A phenylalanine in a loop, flanked by a cysteine and a lysine, is the landmark of this site on a zinc ribbon domain-containing protein from Chloroflexota. The binder is a 124-residue nanobody, with both chains numbered sequentially. Every structure and outcome here reflects how a predictive model sees the interface, and none is measured in a lab.

Target: MVKVRCFKCGNAFQLTEQYIANELAAQGIDGKPSHYVAECPQCRQANKVSLKRVRLPEPESAEGQEGQEA

Starting design: QVKLEESGGGSVQTGGSLRLTCAASGRTSSDDIAGWFRQAPGKEREFVSGIDWETGSAGYADSVKGRFTISRDNAKNTVDLQMNSLKPEDTAIYYCAASEFTLYDDDDNDEIYWGQGTQVTVSS

At the start, the binder's Ile33, Phe47 and Asp52 surround that phenylalanine, Phe7, and its Tyr60 shares a backbone hydrogen bond with target Lys8. The binder's CDR3 loop lies over neighbouring strands, where its Asp105, Asp106 and Asp110 form salt bridges with the target's Arg5, Lys3 and Arg53, respectively. Each round applies one or more swaps to the working design, the best binder so far.

Round 1. If p.Ile33Glu and p.Asp52Leu are made, the binder is predicted to bind worse. These CDR1 and CDR2 positions both still touch target Phe7, but binder Thr102 trades target Val4 and Arg5 for Asn47 and Lys48, and binder Phe47 loses target Cys9. Glutamate may be a poor neighbour for the aromatic ring, though the two swaps cannot be judged separately. Neither is kept.

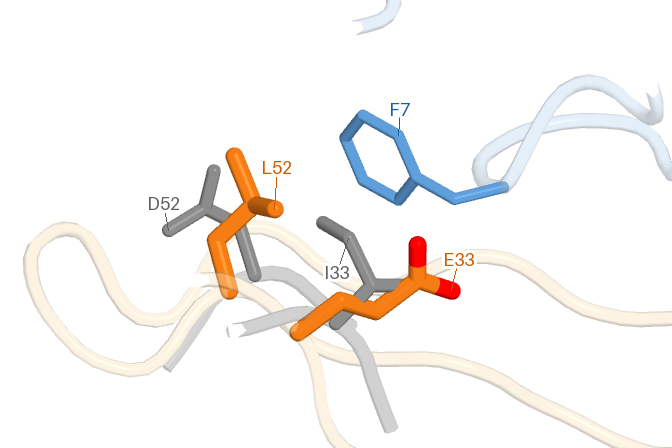
p.Ile33Glu and p.Asp52Leu beside target Phe7, with old side chains in gray, new ones in orange and target residues in blue. Only one of the repeated predictions is pictured each time, with dashes for its possible hydrogen bonds; the description keeps to bonds found in a majority of the models.

Round 2. Together, p.Asp31Tyr and p.Thr102Tyr seem to hurt predicted binding badly. Asp31 in CDR1 only grazes target Lys48, whereas Thr102 in CDR3 rests on target Val4 and hydrogen-bonds to the Arg5 backbone. The variant cannot be placed reliably. A large ring at 102 may crowd the strand, but either swap could be responsible, and both are dropped.

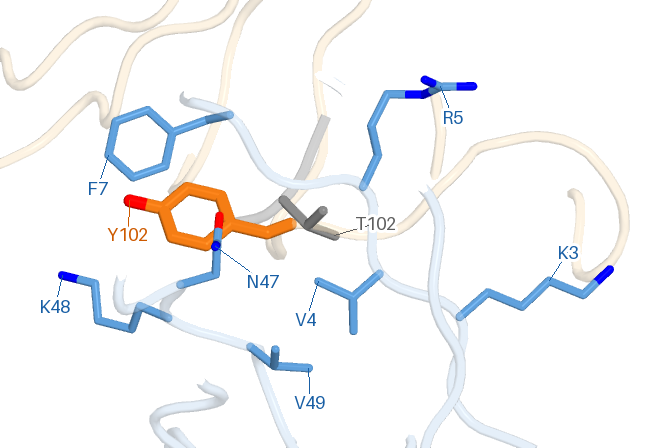
p.Thr102Tyr among target Val4, Arg5, Phe7, Asn47 and Lys48.

Round 3. Predicted binding by the p.Tyr104Pro variant trails that of the working design. The CDR3 tyrosine covers target Lys3, Val4, Arg5 and Ala12, and with proline the binder's position becomes uncertain. Proline removes both a broad ring and a backbone NH, and may bend the loop. Tyr104 stays.

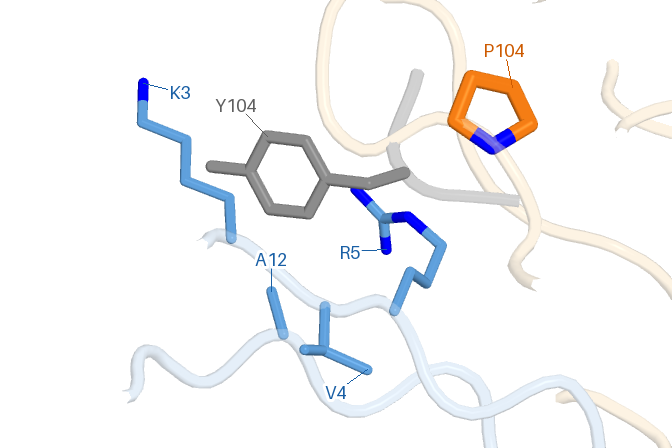
p.Tyr104Pro near target Lys3, Val4, Arg5 and Ala12.

Round 4. With p.Asp105Ser in place, modelled binding is weaker. Serine cannot reproduce the salt bridge between this CDR3 aspartate and target Arg5, and no dependable arrangement of the complex emerges. The charge pair plausibly helps hold the loop in this design, so the aspartate remains.

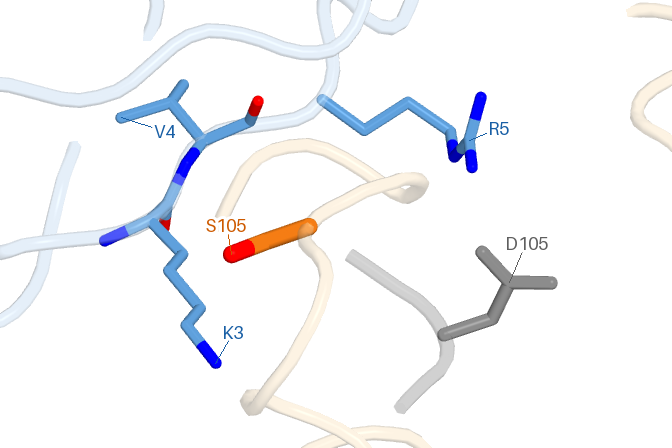
p.Asp105Ser laid onto the earlier pose, near target Lys3, Val4 and Arg5.

Round 5. Bearing p.Gly59Asp, the binder is expected to bind far less strongly. Gly59 in CDR2 just brushes target Lys8, so an acid might look like a natural partner, yet the variant finds no settled position. Next to the backbone bond made by binder Tyr60, there may be no room for a side chain. The swap is discarded.

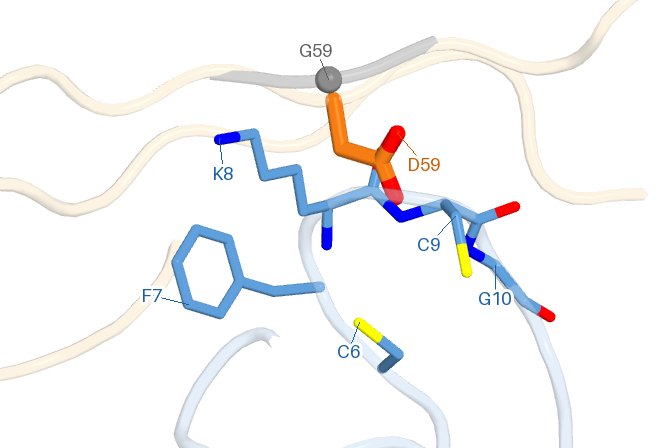
p.Gly59Asp laid onto the earlier pose, beside the target stretch from Cys6 to Gly10.

Round 6. If p.Ser57Thr is made, the binder is predicted to bind better. The CDR2 serine only skims target Phe7, Lys8 and Gln45, while threonine sits firmly against Phe7 and Lys8. Its extra methyl group probably fills a small gap beside the ring and the lysine's hydrocarbon stem. Thr57 enters the working design.

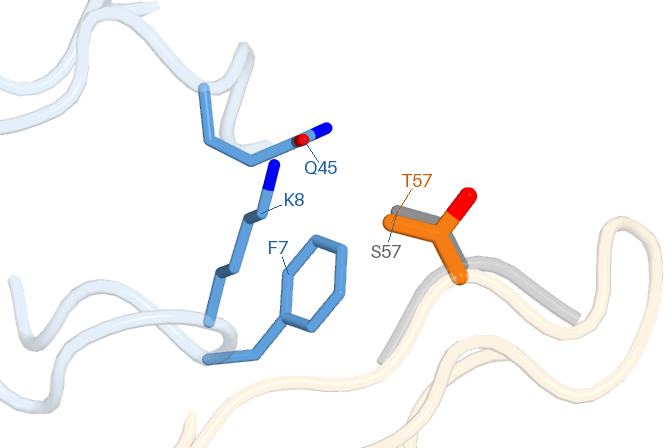
p.Ser57Thr with target Phe7, Lys8 and Gln45.

Round 7. The swap p.Gly50Lys seems to do severe harm to predicted binding. Gly50 in CDR2 lies just within reach of target Phe7, and with lysine there the complex has no trustworthy geometry. A long side chain likely takes up space that the target's ring needs. Glycine is retained.

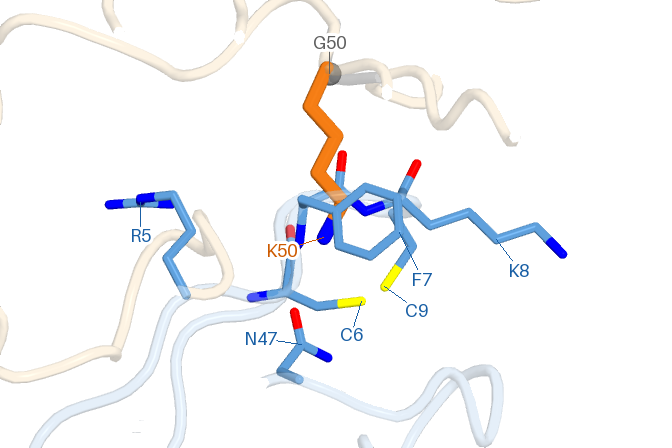
p.Gly50Lys laid onto the earlier pose, near target Arg5, Phe7, Lys8 and Asn47.

Round 8. Computed binding by the variant with p.Asp106Thr and p.Asp110Ala falls far behind that of the working design. The CDR3 salt bridges to target Lys3 and Arg53 both disappear: Thr106 hardly reaches Lys3, and Ala110 has no lasting partner. Binder Tyr104 also slips off target Lys3 and Val4. Charge pairing with this basic surface appears to matter, though each acid's share is unknown. Both aspartates stay.

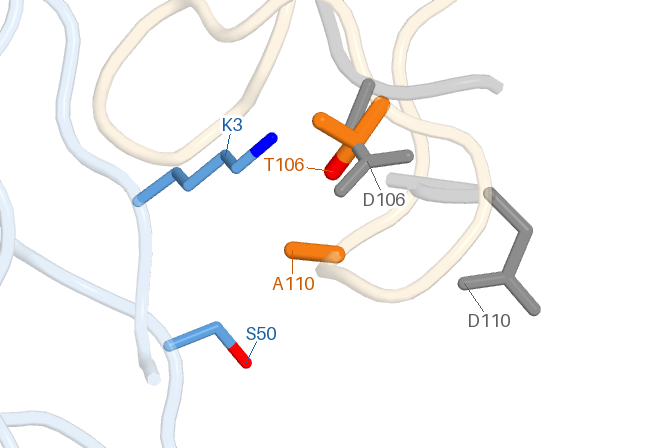
p.Asp106Thr and p.Asp110Ala with target Lys3 and Ser50, the old binder laid onto the new pose.

Round 9. With p.Gly59Tyr in place, predicted binding is much weaker. The light touch of glycine on target Lys8 again gives way to an unresolved complex. An acid and an aromatic ring both fare badly here, which points to lack of space more than to charge. Gly59 is kept.

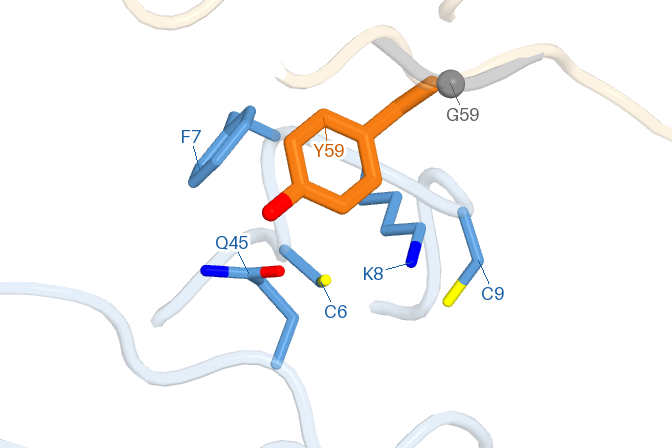
p.Gly59Tyr laid onto the earlier pose, near target Phe7, Lys8, Cys9 and Gln45.

Round 10. Bearing p.Asp105Leu, the binder is modelled as binding far less strongly. Leucine gives up the salt bridge to target Arg5 and finds no stable contact in return, while neighbouring binder Asp106 loses its bridge to target Lys3. As with serine, the charge pair goes with nothing apparent to replace it. The swap is set aside.

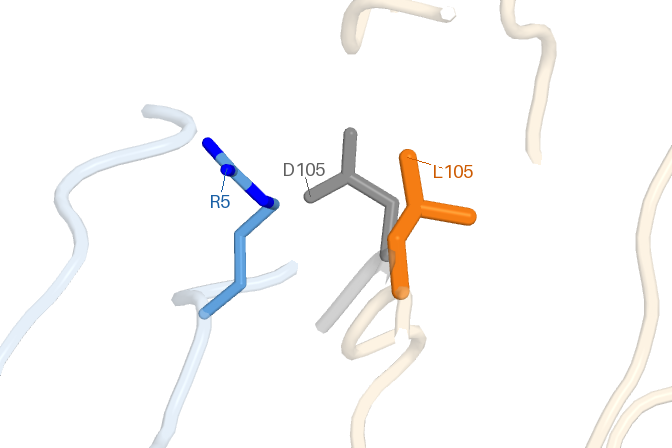
p.Asp105Leu and target Arg5.

Round 11. If p.Asp32Glu is made, the binder is expected to bind about equally well. Neither acid at this CDR1 position keeps a consistent contact with the target, so a slightly longer side chain has little to alter. The working design keeps Asp32.

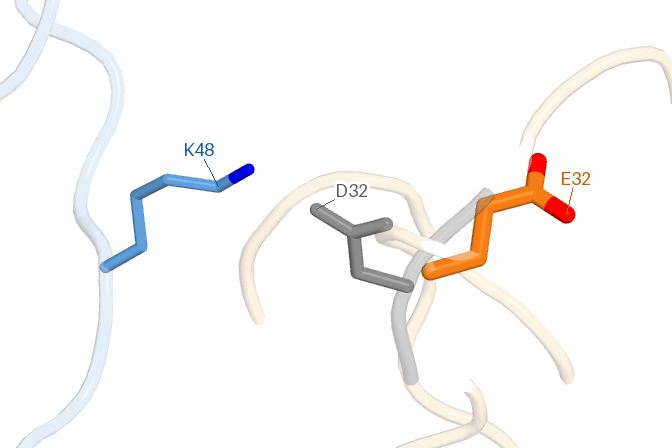
p.Asp32Glu and target Lys48.

Round 12. The swap p.Thr102Val seems to hurt predicted binding greatly. Threonine hydrogen-bonds to the backbone of target Arg5, and with valine the binder cannot be located with confidence. Valine has nearly the same shape but carries a methyl in place of the hydroxyl, which strongly suggests that this polar group anchors CDR3. Thr102 remains.

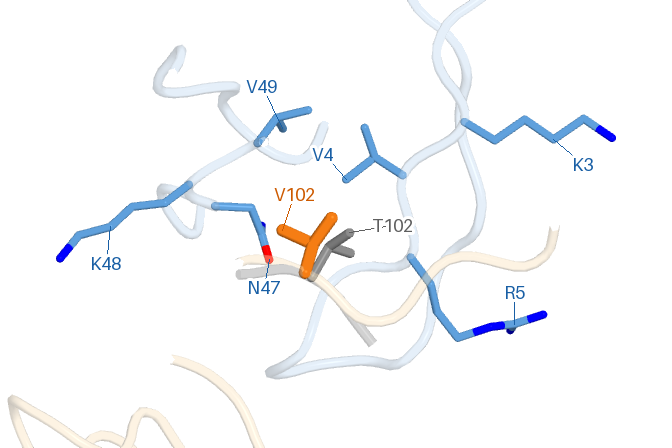
p.Thr102Val with the target stretches Lys3 to Arg5 and Asn47 to Val49.

Round 13. Predicted binding by the p.Thr57Gln variant falls short of the working design's. Glutamine gains a hydrogen bond to target Gln45 but abandons the snug fit against Phe7 and Lys8. Compact packing appears to be worth more here than a polar link from a long, flexible side chain. Threonine is retained.

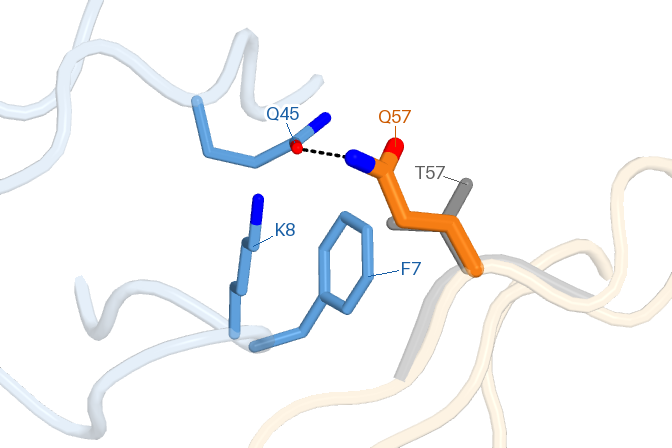
p.Thr57Gln with target Phe7, Lys8 and Gln45.

Round 14. With p.Leu103Phe and p.Asp105Ala in place, modelled binding is stronger. In CDR3, Leu103 only glances off target Arg5 and Phe7, whereas phenylalanine lies against both and shares a backbone hydrogen bond with Arg5. Ala105 surrenders the Arg5 salt bridge, but touches target Lys3 and bonds to it backbone to backbone.

The surroundings shift too. Binder Glu100 forms a salt bridge with target Lys52, binder Phe101 leaves target Val49 for Lys52, and binder Phe47 reaches target Lys8, while binder Tyr104 lets go of Lys3 and Val4. CDR3 seems to pair with the target like an added strand, which may repay the lost charge pair in a way the lone serine and leucine swaps do not. Neither swap is tested alone, so the credit is shared, and both are carried forward.

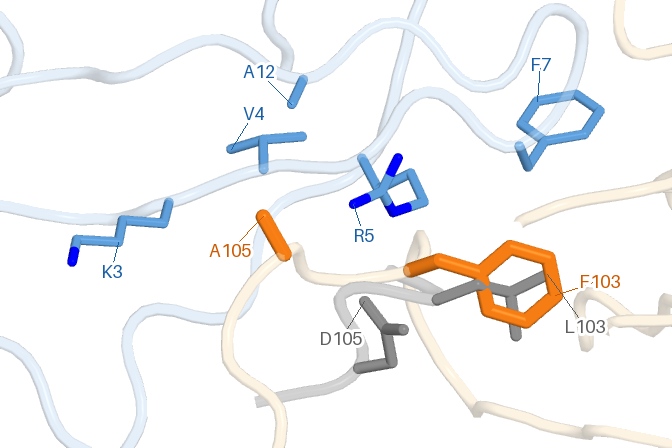
p.Leu103Phe and p.Asp105Ala with target Lys3, Arg5 and Phe7, the old binder laid onto the new pose.

Round 15. Bearing p.Glu54Ser and p.Phe101Tyr, the binder is predicted to bind with roughly unchanged strength. Position 54 in CDR2 has no persistent target contact either way. In CDR3, tyrosine rests on target His35, Lys48, Ser50 and Lys52 just as phenylalanine does, so the ring appears to do the work. Neither swap is adopted.

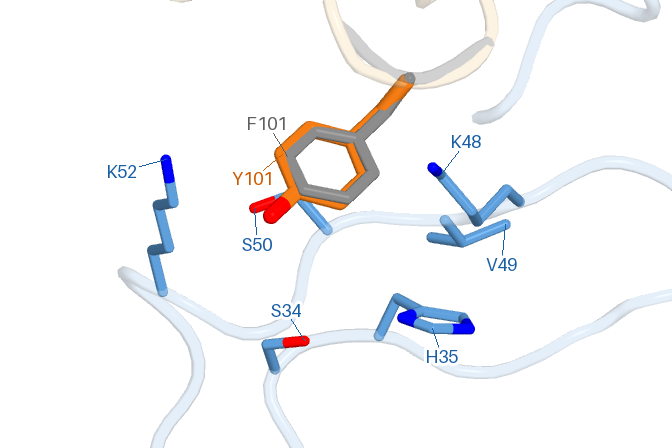
p.Phe101Tyr with target His35, Lys48, Ser50 and Lys52.

Round 16. If p.Gly50Phe is made, the binder is expected to bind far worse. Glycine leaves only a faint contact with target Phe7, but adding a ring yields no reliable complex. Since lysine fares similarly, bulk is the likely problem, even when it is hydrophobic. Gly50 stays.

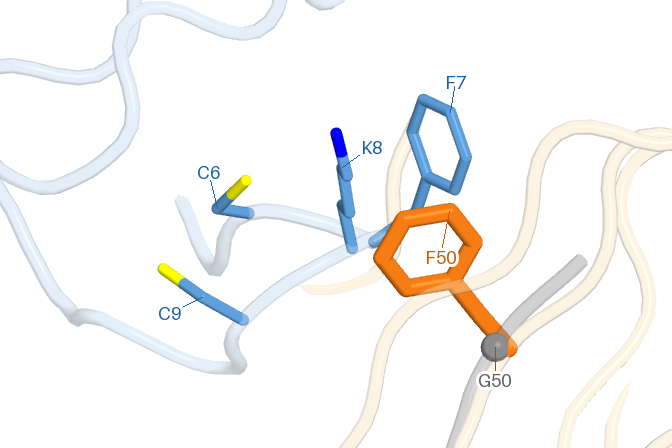
p.Gly50Phe laid onto the earlier pose, beside target Cys6, Phe7, Lys8 and Cys9.

Round 17. The swap p.Asp52Ser seems to help predicted binding. The CDR2 aspartate presses against target Phe7, whereas serine scarcely meets it, and binder Phe101 loses its contact with target Lys52. These contacts do not explain the gain. A small, neutral residue may spare the cost of burying a carboxylate beside the ring, and the larger leucine of round 1, paired with another swap, cannot settle the question. Ser52 joins the working design.

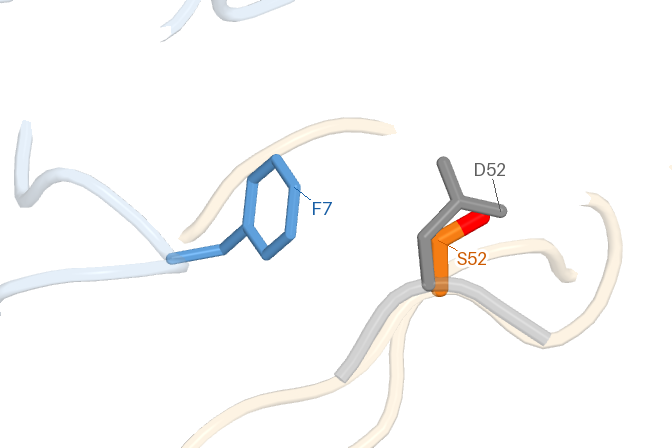
p.Asp52Ser beside target Phe7.

Round 18. Computed binding by the variant with p.Thr102Ser and p.Glu111His lags far behind that of the working design. By now Thr102 hydrogen-bonds to the backbone of target Arg5 and Phe7 and nestles against Asn47, Lys48 and Val49. Serine keeps the Asn47 contacts and a backbone bond to Lys48, but loses the rest. Further along CDR3, His111 lacks glutamate's hydrogen bond to target Ser50, only brushing Ser50 and Lys52.

Binder Thr57 also loses target Phe7, and binder Glu100 its bridge to Lys52, although binder Phe101 regains Val49. Threonine's methyl may help aim its hydroxyl, but the two effects cannot be separated. Both swaps are dropped.

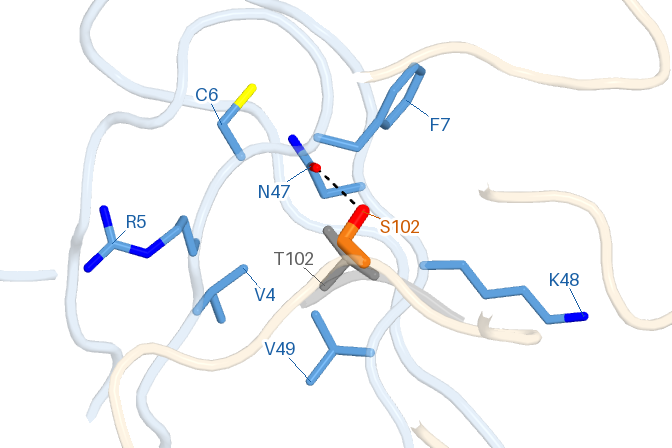
p.Thr102Ser among target Arg5, Phe7, Asn47, Lys48 and Val49.

The best design overall is that of round 17, carrying p.Asp52Ser, p.Ser57Thr, p.Leu103Phe and p.Asp105Ala. Its interface is modelled with confidence, and it is predicted to bind far better than the starting design.

Final design: QVKLEESGGGSVQTGGSLRLTCAASGRTSSDDIAGWFRQAPGKEREFVSGISWETGTAGYADSVKGRFTISRDNAKNTVDLQMNSLKPEDTAIYYCAASEFTFYADDDNDEIYWGQGTQVTVSS

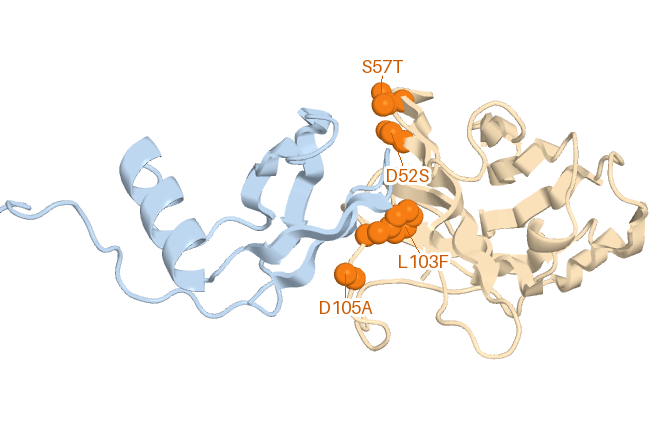
The whole final complex, with the target in pale blue, the binder in pale orange and side chains that differ from the start as orange spheres.

Around target Phe7 and Lys8, the predictions favor a close but uncrowded cradle. The binder's Ile33, Phe47, Thr57 and Phe103 supply nonpolar surface, Tyr60 adds a backbone bond, and a small, neutral serine suits position 52. Positions 50 and 59 do best as glycine.

Along the target's strands, they favor threonine at binder position 102, with its hydroxyl free to bond to the backbone, and Phe103 together with Ala105, pairing with target Arg5 and Lys3. Framework Phe37 also rests on Arg5. Either phenylalanine or tyrosine serves at binder position 101, and Tyr104 ends up hydrogen-bonded to the backbone of target Ser50. The binder's acids Glu100, Asp110 and Glu111 meet target Lys52, Arg53 and Ser50, respectively.

The predictions argue against added bulk at binder positions 50 and 59, a long polar side chain at 57, losing the hydroxyl at 102, proline at 104, and removing CDR3 acids without gaining other contacts in their place.